Designing a nanobody against a ThiamineS protein

The target was a ThiamineS protein from Verrucomicrobiota, possibly a single domain of it, and the binder was a nanobody. All structures and binding effects described here were computed, and none were measured.

Target sequence: MQVKLLAFAQARDQLGWPERMVDCEPGETPRAILARVLPGARLETWRVAVDEEYHSWDGPIGNAREIALIPPVSGG

Starting nanobody: QLQLVESGGGLVQAGGSMRLSCAASRNISDDSIGWHRQAPGKQRELVAKILLDRTRYADSVKGRFTISRDNTKNTVYLQMNSLKVEDTAVYYCAAVLMYSGQRYWGQGTQVTVSS

Residues are numbered sequentially along each chain, not by an antibody scheme, and belong to the nanobody unless assigned to the target.

The starting design set its three binding loops, CDR1 to CDR3, against the target's strands and its acidic loop of Asp51, Glu52 and Glu53. In CDR1, Asp30 and Ser32 hydrogen bonded to target Tyr54. In CDR2, Leu51 and Leu52 lay against target Ile70, while Lys49, Arg54 and Arg56 formed salt bridges with target Glu53, Glu66 and Asp51, respectively. CDR3 placed Met98 against target Arg47, Tyr54 and Val73, and Val96 and Arg103 against target Glu53. Each round applied its substitutions to the best design so far.

1. The opening round combined Ser32Asp in CDR1 with Tyr99Pro and Arg103Asn in CDR3. Predicted binding was much weaker. Ser32 had packed against target Glu53 and Tyr54, Arg103 had paired with that same glutamate, and Tyr99 had only grazed target Arg47 and Val73. The variant could not be placed reliably. Adding a negative charge and removing a positive one beside a glutamate may have been unfavorable, but the three effects could not be separated.

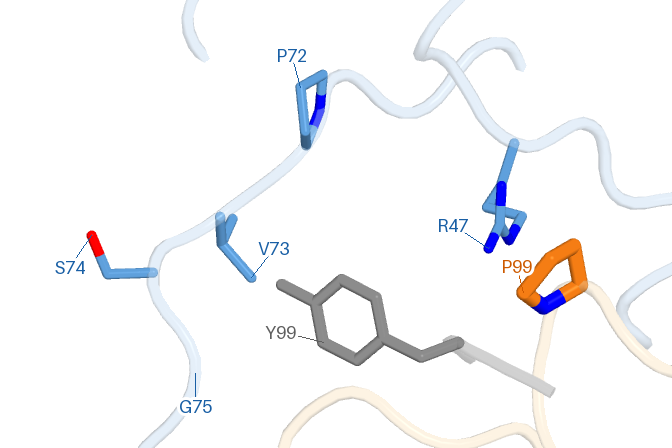
Tyr99Pro is overlaid on the earlier pose, with the old side chain in gray, the new one in orange, and target residues including Arg47, Pro72 and Val73 in blue. Only one of the repeated predictions is pictured each time, with dashes for its possible hydrogen bonds; the text goes by what most predictions agree on, which may be fewer bonds.

2. With Leu52Ser in CDR2, computed binding went down sharply. The leucine had rested on target Phe8 and Ile70, a hydrophobic patch on the strands, and no dependable pose emerged without it. Small, polar serine probably could not cover that surface.

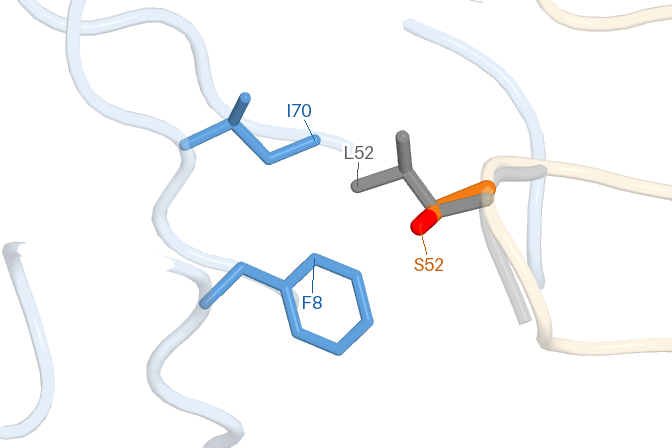
Leu52Ser is overlaid on the earlier pose beside target Phe8 and Ile70.

3. Met98Gly removed a side chain from CDR3, and the variant was expected to be a weaker binder. Methionine had lain against target Arg47, Tyr54 and Val73, with its backbone hydrogen bonded to the arginine. The new binding geometry was uncertain, though lost packing and a more flexible loop were plausible costs in this design.

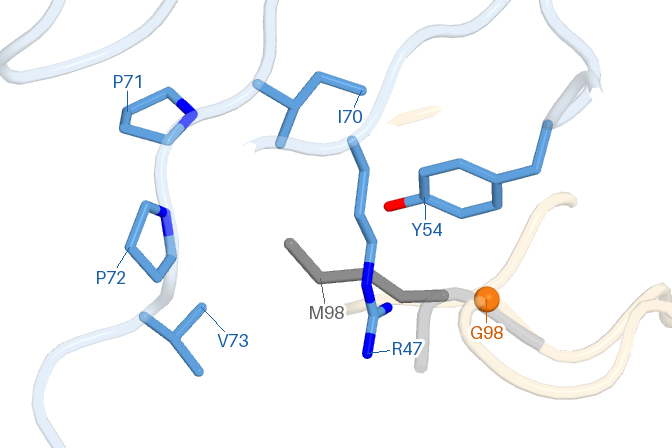
Met98Gly is shown with target Arg47, Tyr54 and the stretch from Ile70 to Val73.

4. Gly101Leu, further along CDR3, made predicted binding weaker. The glycine had no lasting contact with the target, and the leucine variant gave no trustworthy pose, so the contacts offered no explanation.

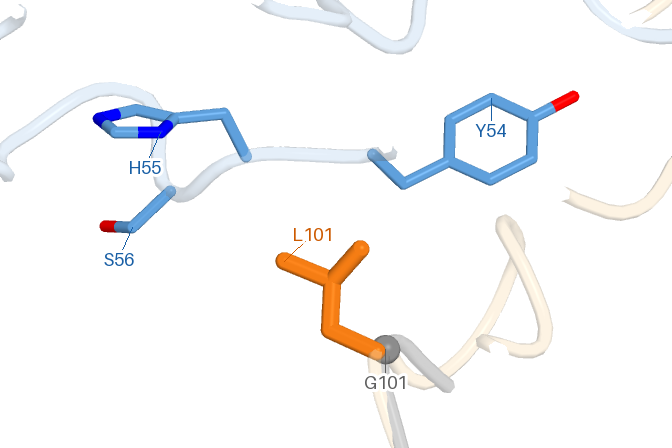
Gly101Leu is overlaid on the earlier pose near target Tyr54, His55 and Ser56.

5. Gly101Ala put a smaller side chain at the same position and left computed binding about level. Like glycine, alanine made no steady contact, so its methyl group apparently added nothing to the interface. The starting sequence remained the best design so far.

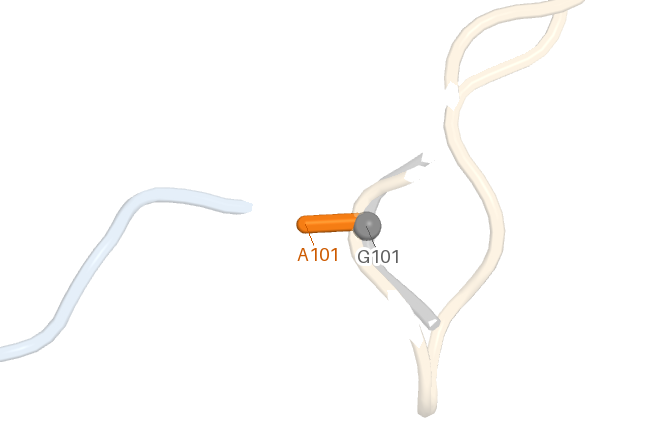
Gly101Ala is shown with no target residue near enough to draw.

6. Arg54Tyr in CDR2 gave much weaker predicted binding. Although close to the positive charge of target Lys4, the arginine had formed a salt bridge with target Glu66 and packed against target Leu6, Phe8 and Glu52. The variant's placement was unresolved. A rigid, neutral ring probably could not replace a flexible chain that both covers hydrophobic surface and ends in a charge.

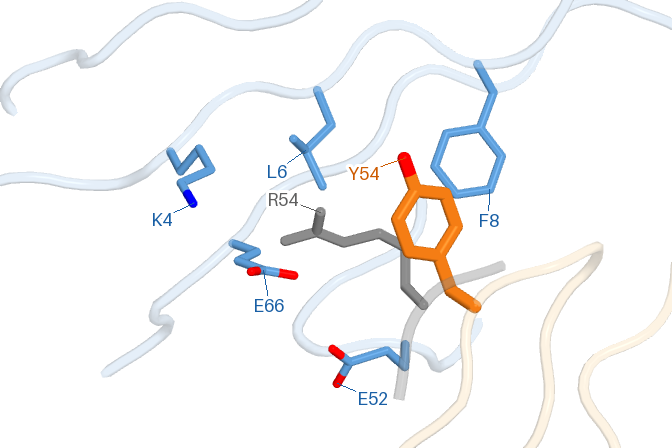
Arg54Tyr is shown among target Lys4, Leu6, Phe8, Glu52 and Glu66.

7. Ser100Asp added a negative charge to CDR3, and computed binding went up. Neither residue touched the target consistently, and the only contact change was that Ser32 stopped packing against target Tyr54, which did not explain the gain. An effect on loop shape or longer-range electrostatics was possible. Asp100 was carried forward.

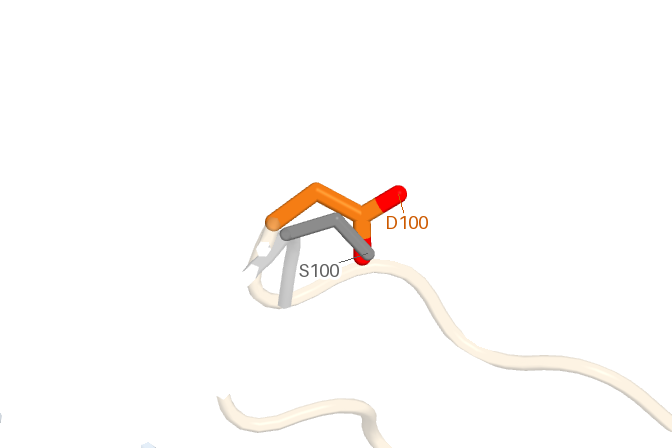
Ser100Asp is shown with no target residue within drawing distance.

8. Gly101Leu was tried again, now beside Asp100, and predicted binding was stronger. Where glycine had made no steady contact, leucine settled against target Tyr54, His55 and Ser56. Ser32 regained its packing with target Tyr54, Asp30 met target Val73, and Tyr99 leaned on target Arg47. Only Asp100 distinguished this variant from that of round 4, so the aspartate may have helped the loop present leucine to the target. The best design so far now held both substitutions.

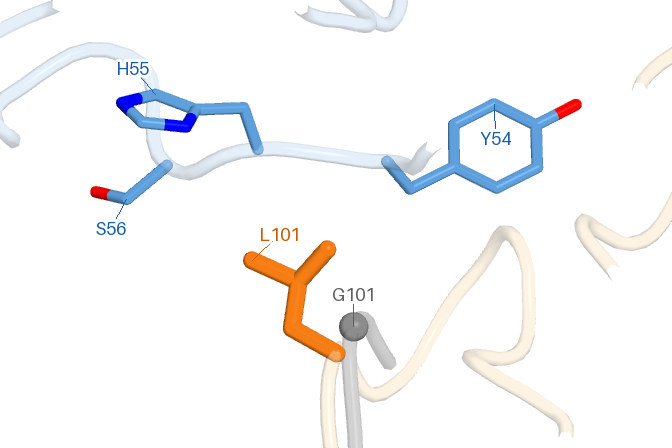
Gly101Leu is shown with target Tyr54, His55 and Ser56.

9. When Arg103Asn was made alone in CDR3, computed binding went down. The salt bridge to target Glu53 disappeared, and the shorter, neutral asparagine found no lasting partner. Packing was also lost between Lys49 and target Glu53, Asp30 and target Val73, and Tyr99 and target Arg47. The charge pair seemed to help seat more of the interface than its immediate surroundings.

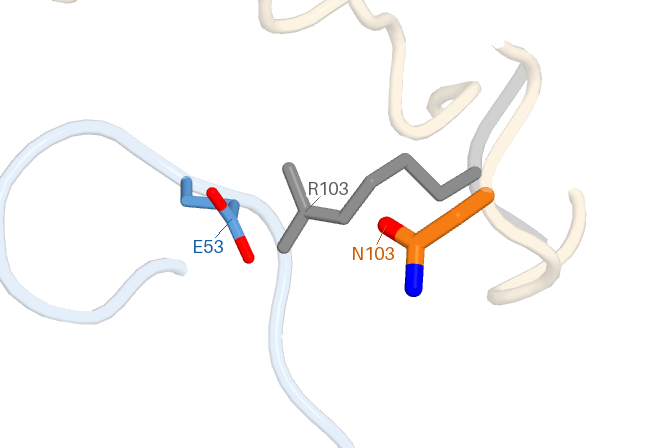
Arg103Asn is shown beside target Glu53.

10. Leu52His in CDR2 came with Tyr99Phe and Leu101Trp in CDR3, and the result was expected to be a much weaker binder. All three original residues had packed against the target: Leu52 on its Phe8, Tyr99 on its Arg47, and Leu101 on its Tyr54, His55 and Ser56. No reliable complex was obtained. Histidine may have been too polar or tryptophan too bulky, but neither was tested alone.

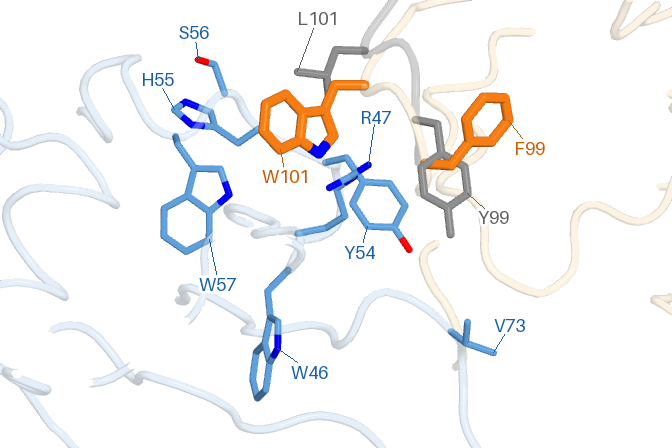
Leu101Trp and Tyr99Phe are shown with target residues including Arg47, Tyr54, His55 and Ser56.

11. Arg54Gln in CDR2, together with Tyr99Asp and Arg103Lys in CDR3, sent computed binding far down. Gln54 still touched target Phe8 but lacked arginine's packing on target Leu6 and its salt bridges, by now to both target Glu52 and Glu66. Asp99 lost contact with target Arg47. Lys103 preserved the bridge to target Glu53, and Lys49 gained one there too, which made the losses at positions 54 and 99 the likelier causes.

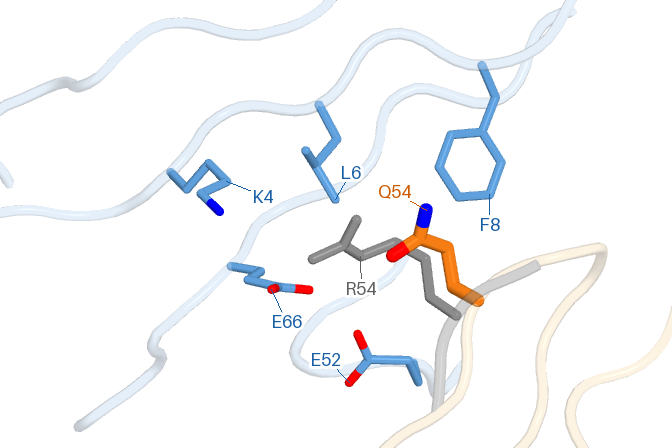
Arg54Gln is shown with target Lys4, Leu6, Phe8, Glu52 and Glu66.

12. After Leu101Tyr in CDR3, predicted binding was weaker. Tyrosine kept the contacts with target His55 and Ser56 but lost the one with target Tyr54. Leucine's compact, branched side chain probably fitted this spot better than a long, flat ring, and it stayed in the design.

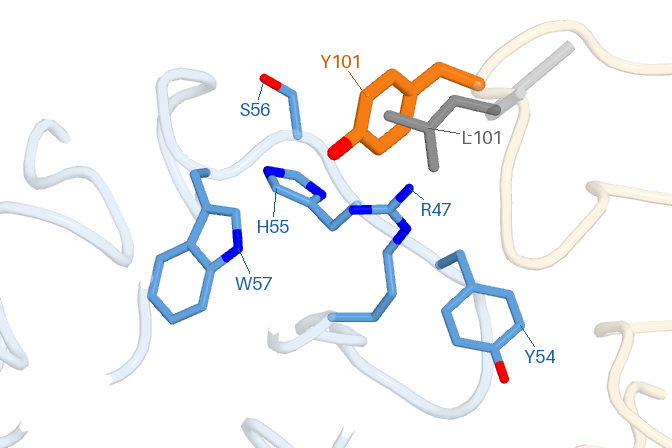
Leu101Tyr is shown near target Arg47, Tyr54, His55, Ser56 and Trp57.

13. This round joined Ser32His in CDR1 to Arg54Gln and Thr55Asn in CDR2. Computed binding went down steeply. Ser32 had sat against target Glu53 and hydrogen bonded to the backbone of target Tyr54, whereas Thr55 had merely brushed target Glu52. With no credible pose for the variant, the cause remained open. Histidine could have crowded serine's site, and glutamine could not have supplied the salt bridges of Arg54.

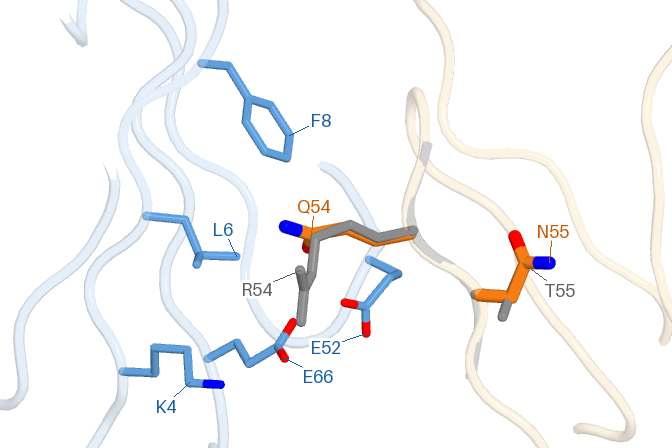
Arg54Gln and Thr55Asn are overlaid on the earlier pose near target Lys4, Leu6, Phe8, Glu52 and Glu66.

14. Ile50Glu in CDR2 left predicted binding essentially unchanged. Both side chains only skimmed target Glu52, which may be why an acid was tolerated here. Lys49 shifted its packing from target Glu53 to target Asp51, and Leu51 picked up target Glu53, while Asp30 and Ser32 lost some packing. These changes appeared to balance, and the substitution was not kept.

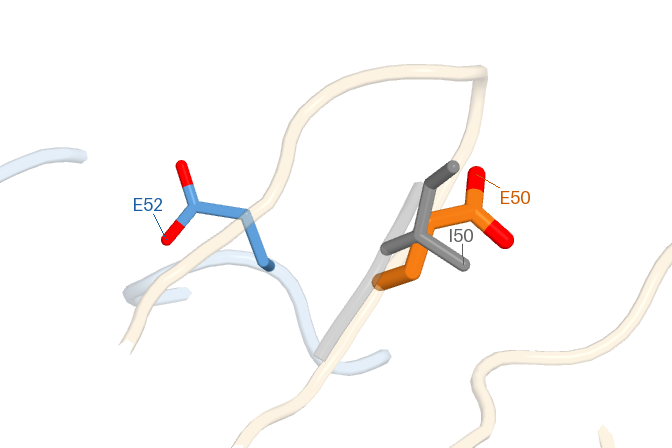
Ile50Glu is shown next to target Glu52.

15. Asp53Ile, also in CDR2, produced what was expected to be a far weaker binder. The aspartate had scarcely reached target Phe8, and isoleucine made no steady contact. Leu51 gained packing on target Phe8 and Asp30 lost it on target Val73, hardly enough to explain so large an effect. Aspartate often stabilizes tight turns, so it may have supported the loop between Leu52 and Arg54.

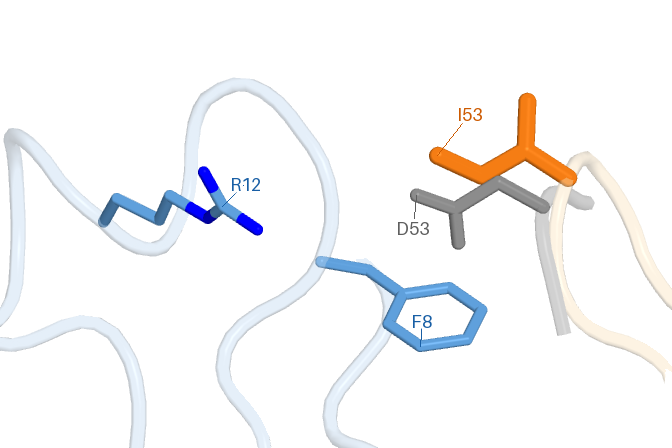
Asp53Ile is shown with target Phe8 and Arg12.

16. Asp30Val, Arg54His and Met98Gln changed one residue in each loop, and predicted binding was much weaker. Val30 retained the backbone hydrogen bond to target Tyr54 and the packing on target Val73. His54 touched target Phe8 and Glu52 but formed neither of arginine's salt bridges. Gln98 gained a hydrogen bond to target Tyr54, while losing the backbone bond to target Arg47 and the packing on target Ile70 and Val73. The result matched the other replacements of Arg54, although position 98 could have contributed.

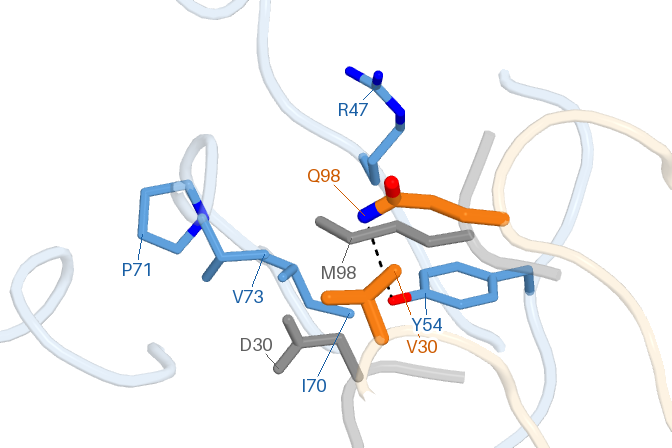
Met98Gln and Asp30Val are shown with target Arg47, Tyr54, Ile70, Pro71 and Val73.

17. Computed binding held roughly steady with Val96Met in CDR3. Methionine lay against target Glu53 and Tyr54, as valine had. Ser32 lost its packing and moved its hydrogen bond from the backbone of target Tyr54 to that of target Glu52, while Lys49 gained a salt bridge to target Glu53 and Leu51 reached target Ile70. The longer side chain seemed to rearrange contacts for no net benefit, and Val96 was retained.

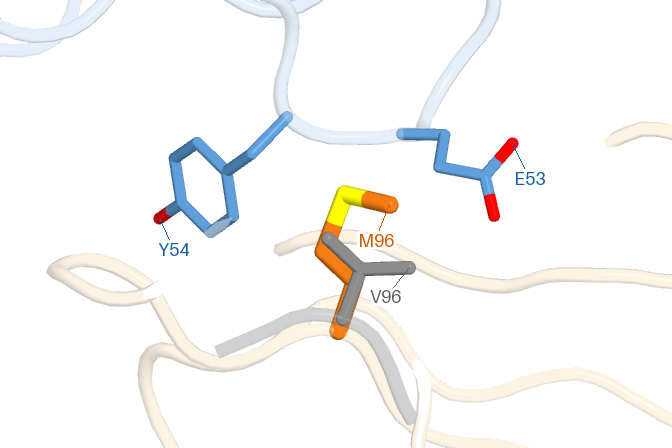
Val96Met is shown against target Glu53 and Tyr54.

18. Ile33Met in CDR1, Leu52Phe in CDR2 and Met98Gly in CDR3 were made together. Predicted binding was stronger, and all three were kept. Phe52 covered target Phe8 and Ile70, where leucine had by this stage reached only the former. Position 33 had no steady contact before or after. Gly98 gave up methionine's packing and backbone hydrogen bond, only grazing target Arg47 and Tyr54, and Asp30 lost target Val73. Better coverage of the hydrophobic patch was a plausible source of the gain, especially as Met98Gly alone had weakened predicted binding in round 3. However, CDR3 had changed since then, and no single substitution could be credited.

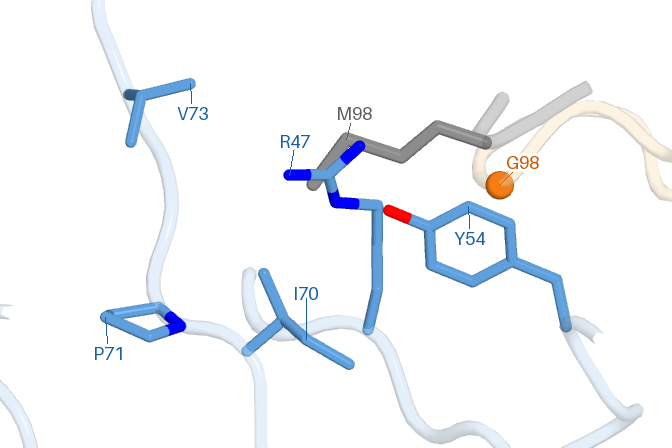
Met98Gly is shown with target Arg47, Tyr54, Ile70, Pro71 and Val73.

The best design overall came from round 18 and carried Ile33Met, Leu52Phe, Met98Gly, Ser100Asp and Gly101Leu. It was expected to be a much stronger binder than the start, with moderate confidence in its modelled interface.

Final nanobody: QLQLVESGGGLVQAGGSMRLSCAASRNISDDSMGWHRQAPGKQRELVAKILFDRTRYADSVKGRFTISRDNTKNTVYLQMNSLKVEDTAVYYCAAVLGYDLQRYWGQGTQVTVSS

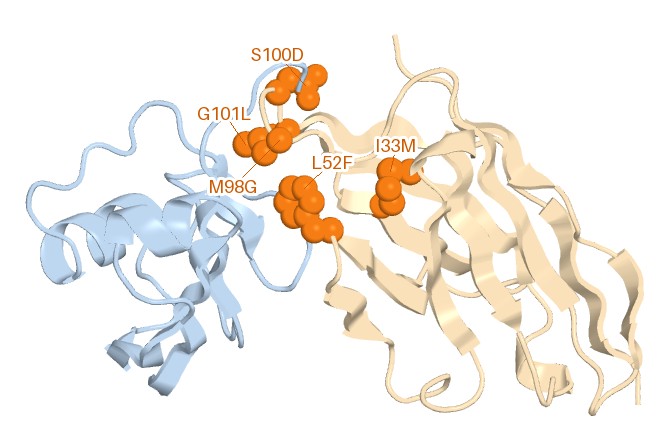
The whole final complex is shown with the target in pale blue, the nanobody in pale orange, and the side chains that differ from the start as orange spheres.

Against this target, the predictions favored positive side chains facing the acidic residues. Arg54 paired with target Glu52 and Glu66, Arg56 with those two and target Asp51, and Arg103 with target Glu53. They also favored hydrophobic cover in two places: leucine or phenylalanine at position 52 over target Phe8 and Ile70, and leucine at position 101 against target Tyr54, His55 and Ser56, provided Asp100 was present. Asp30, Ser32, Leu51 and Val96 completed the contacts around target Tyr54, with Lys49 on the acidic loop and Tyr99 on target Arg47.

The predictions argued against replacing Arg54, removing the charge at position 103, or putting a small polar residue at 52 or a large aromatic one at 101. They also favored keeping Asp53, which, like Asp100, mattered to computed binding despite having little or no contact with the target.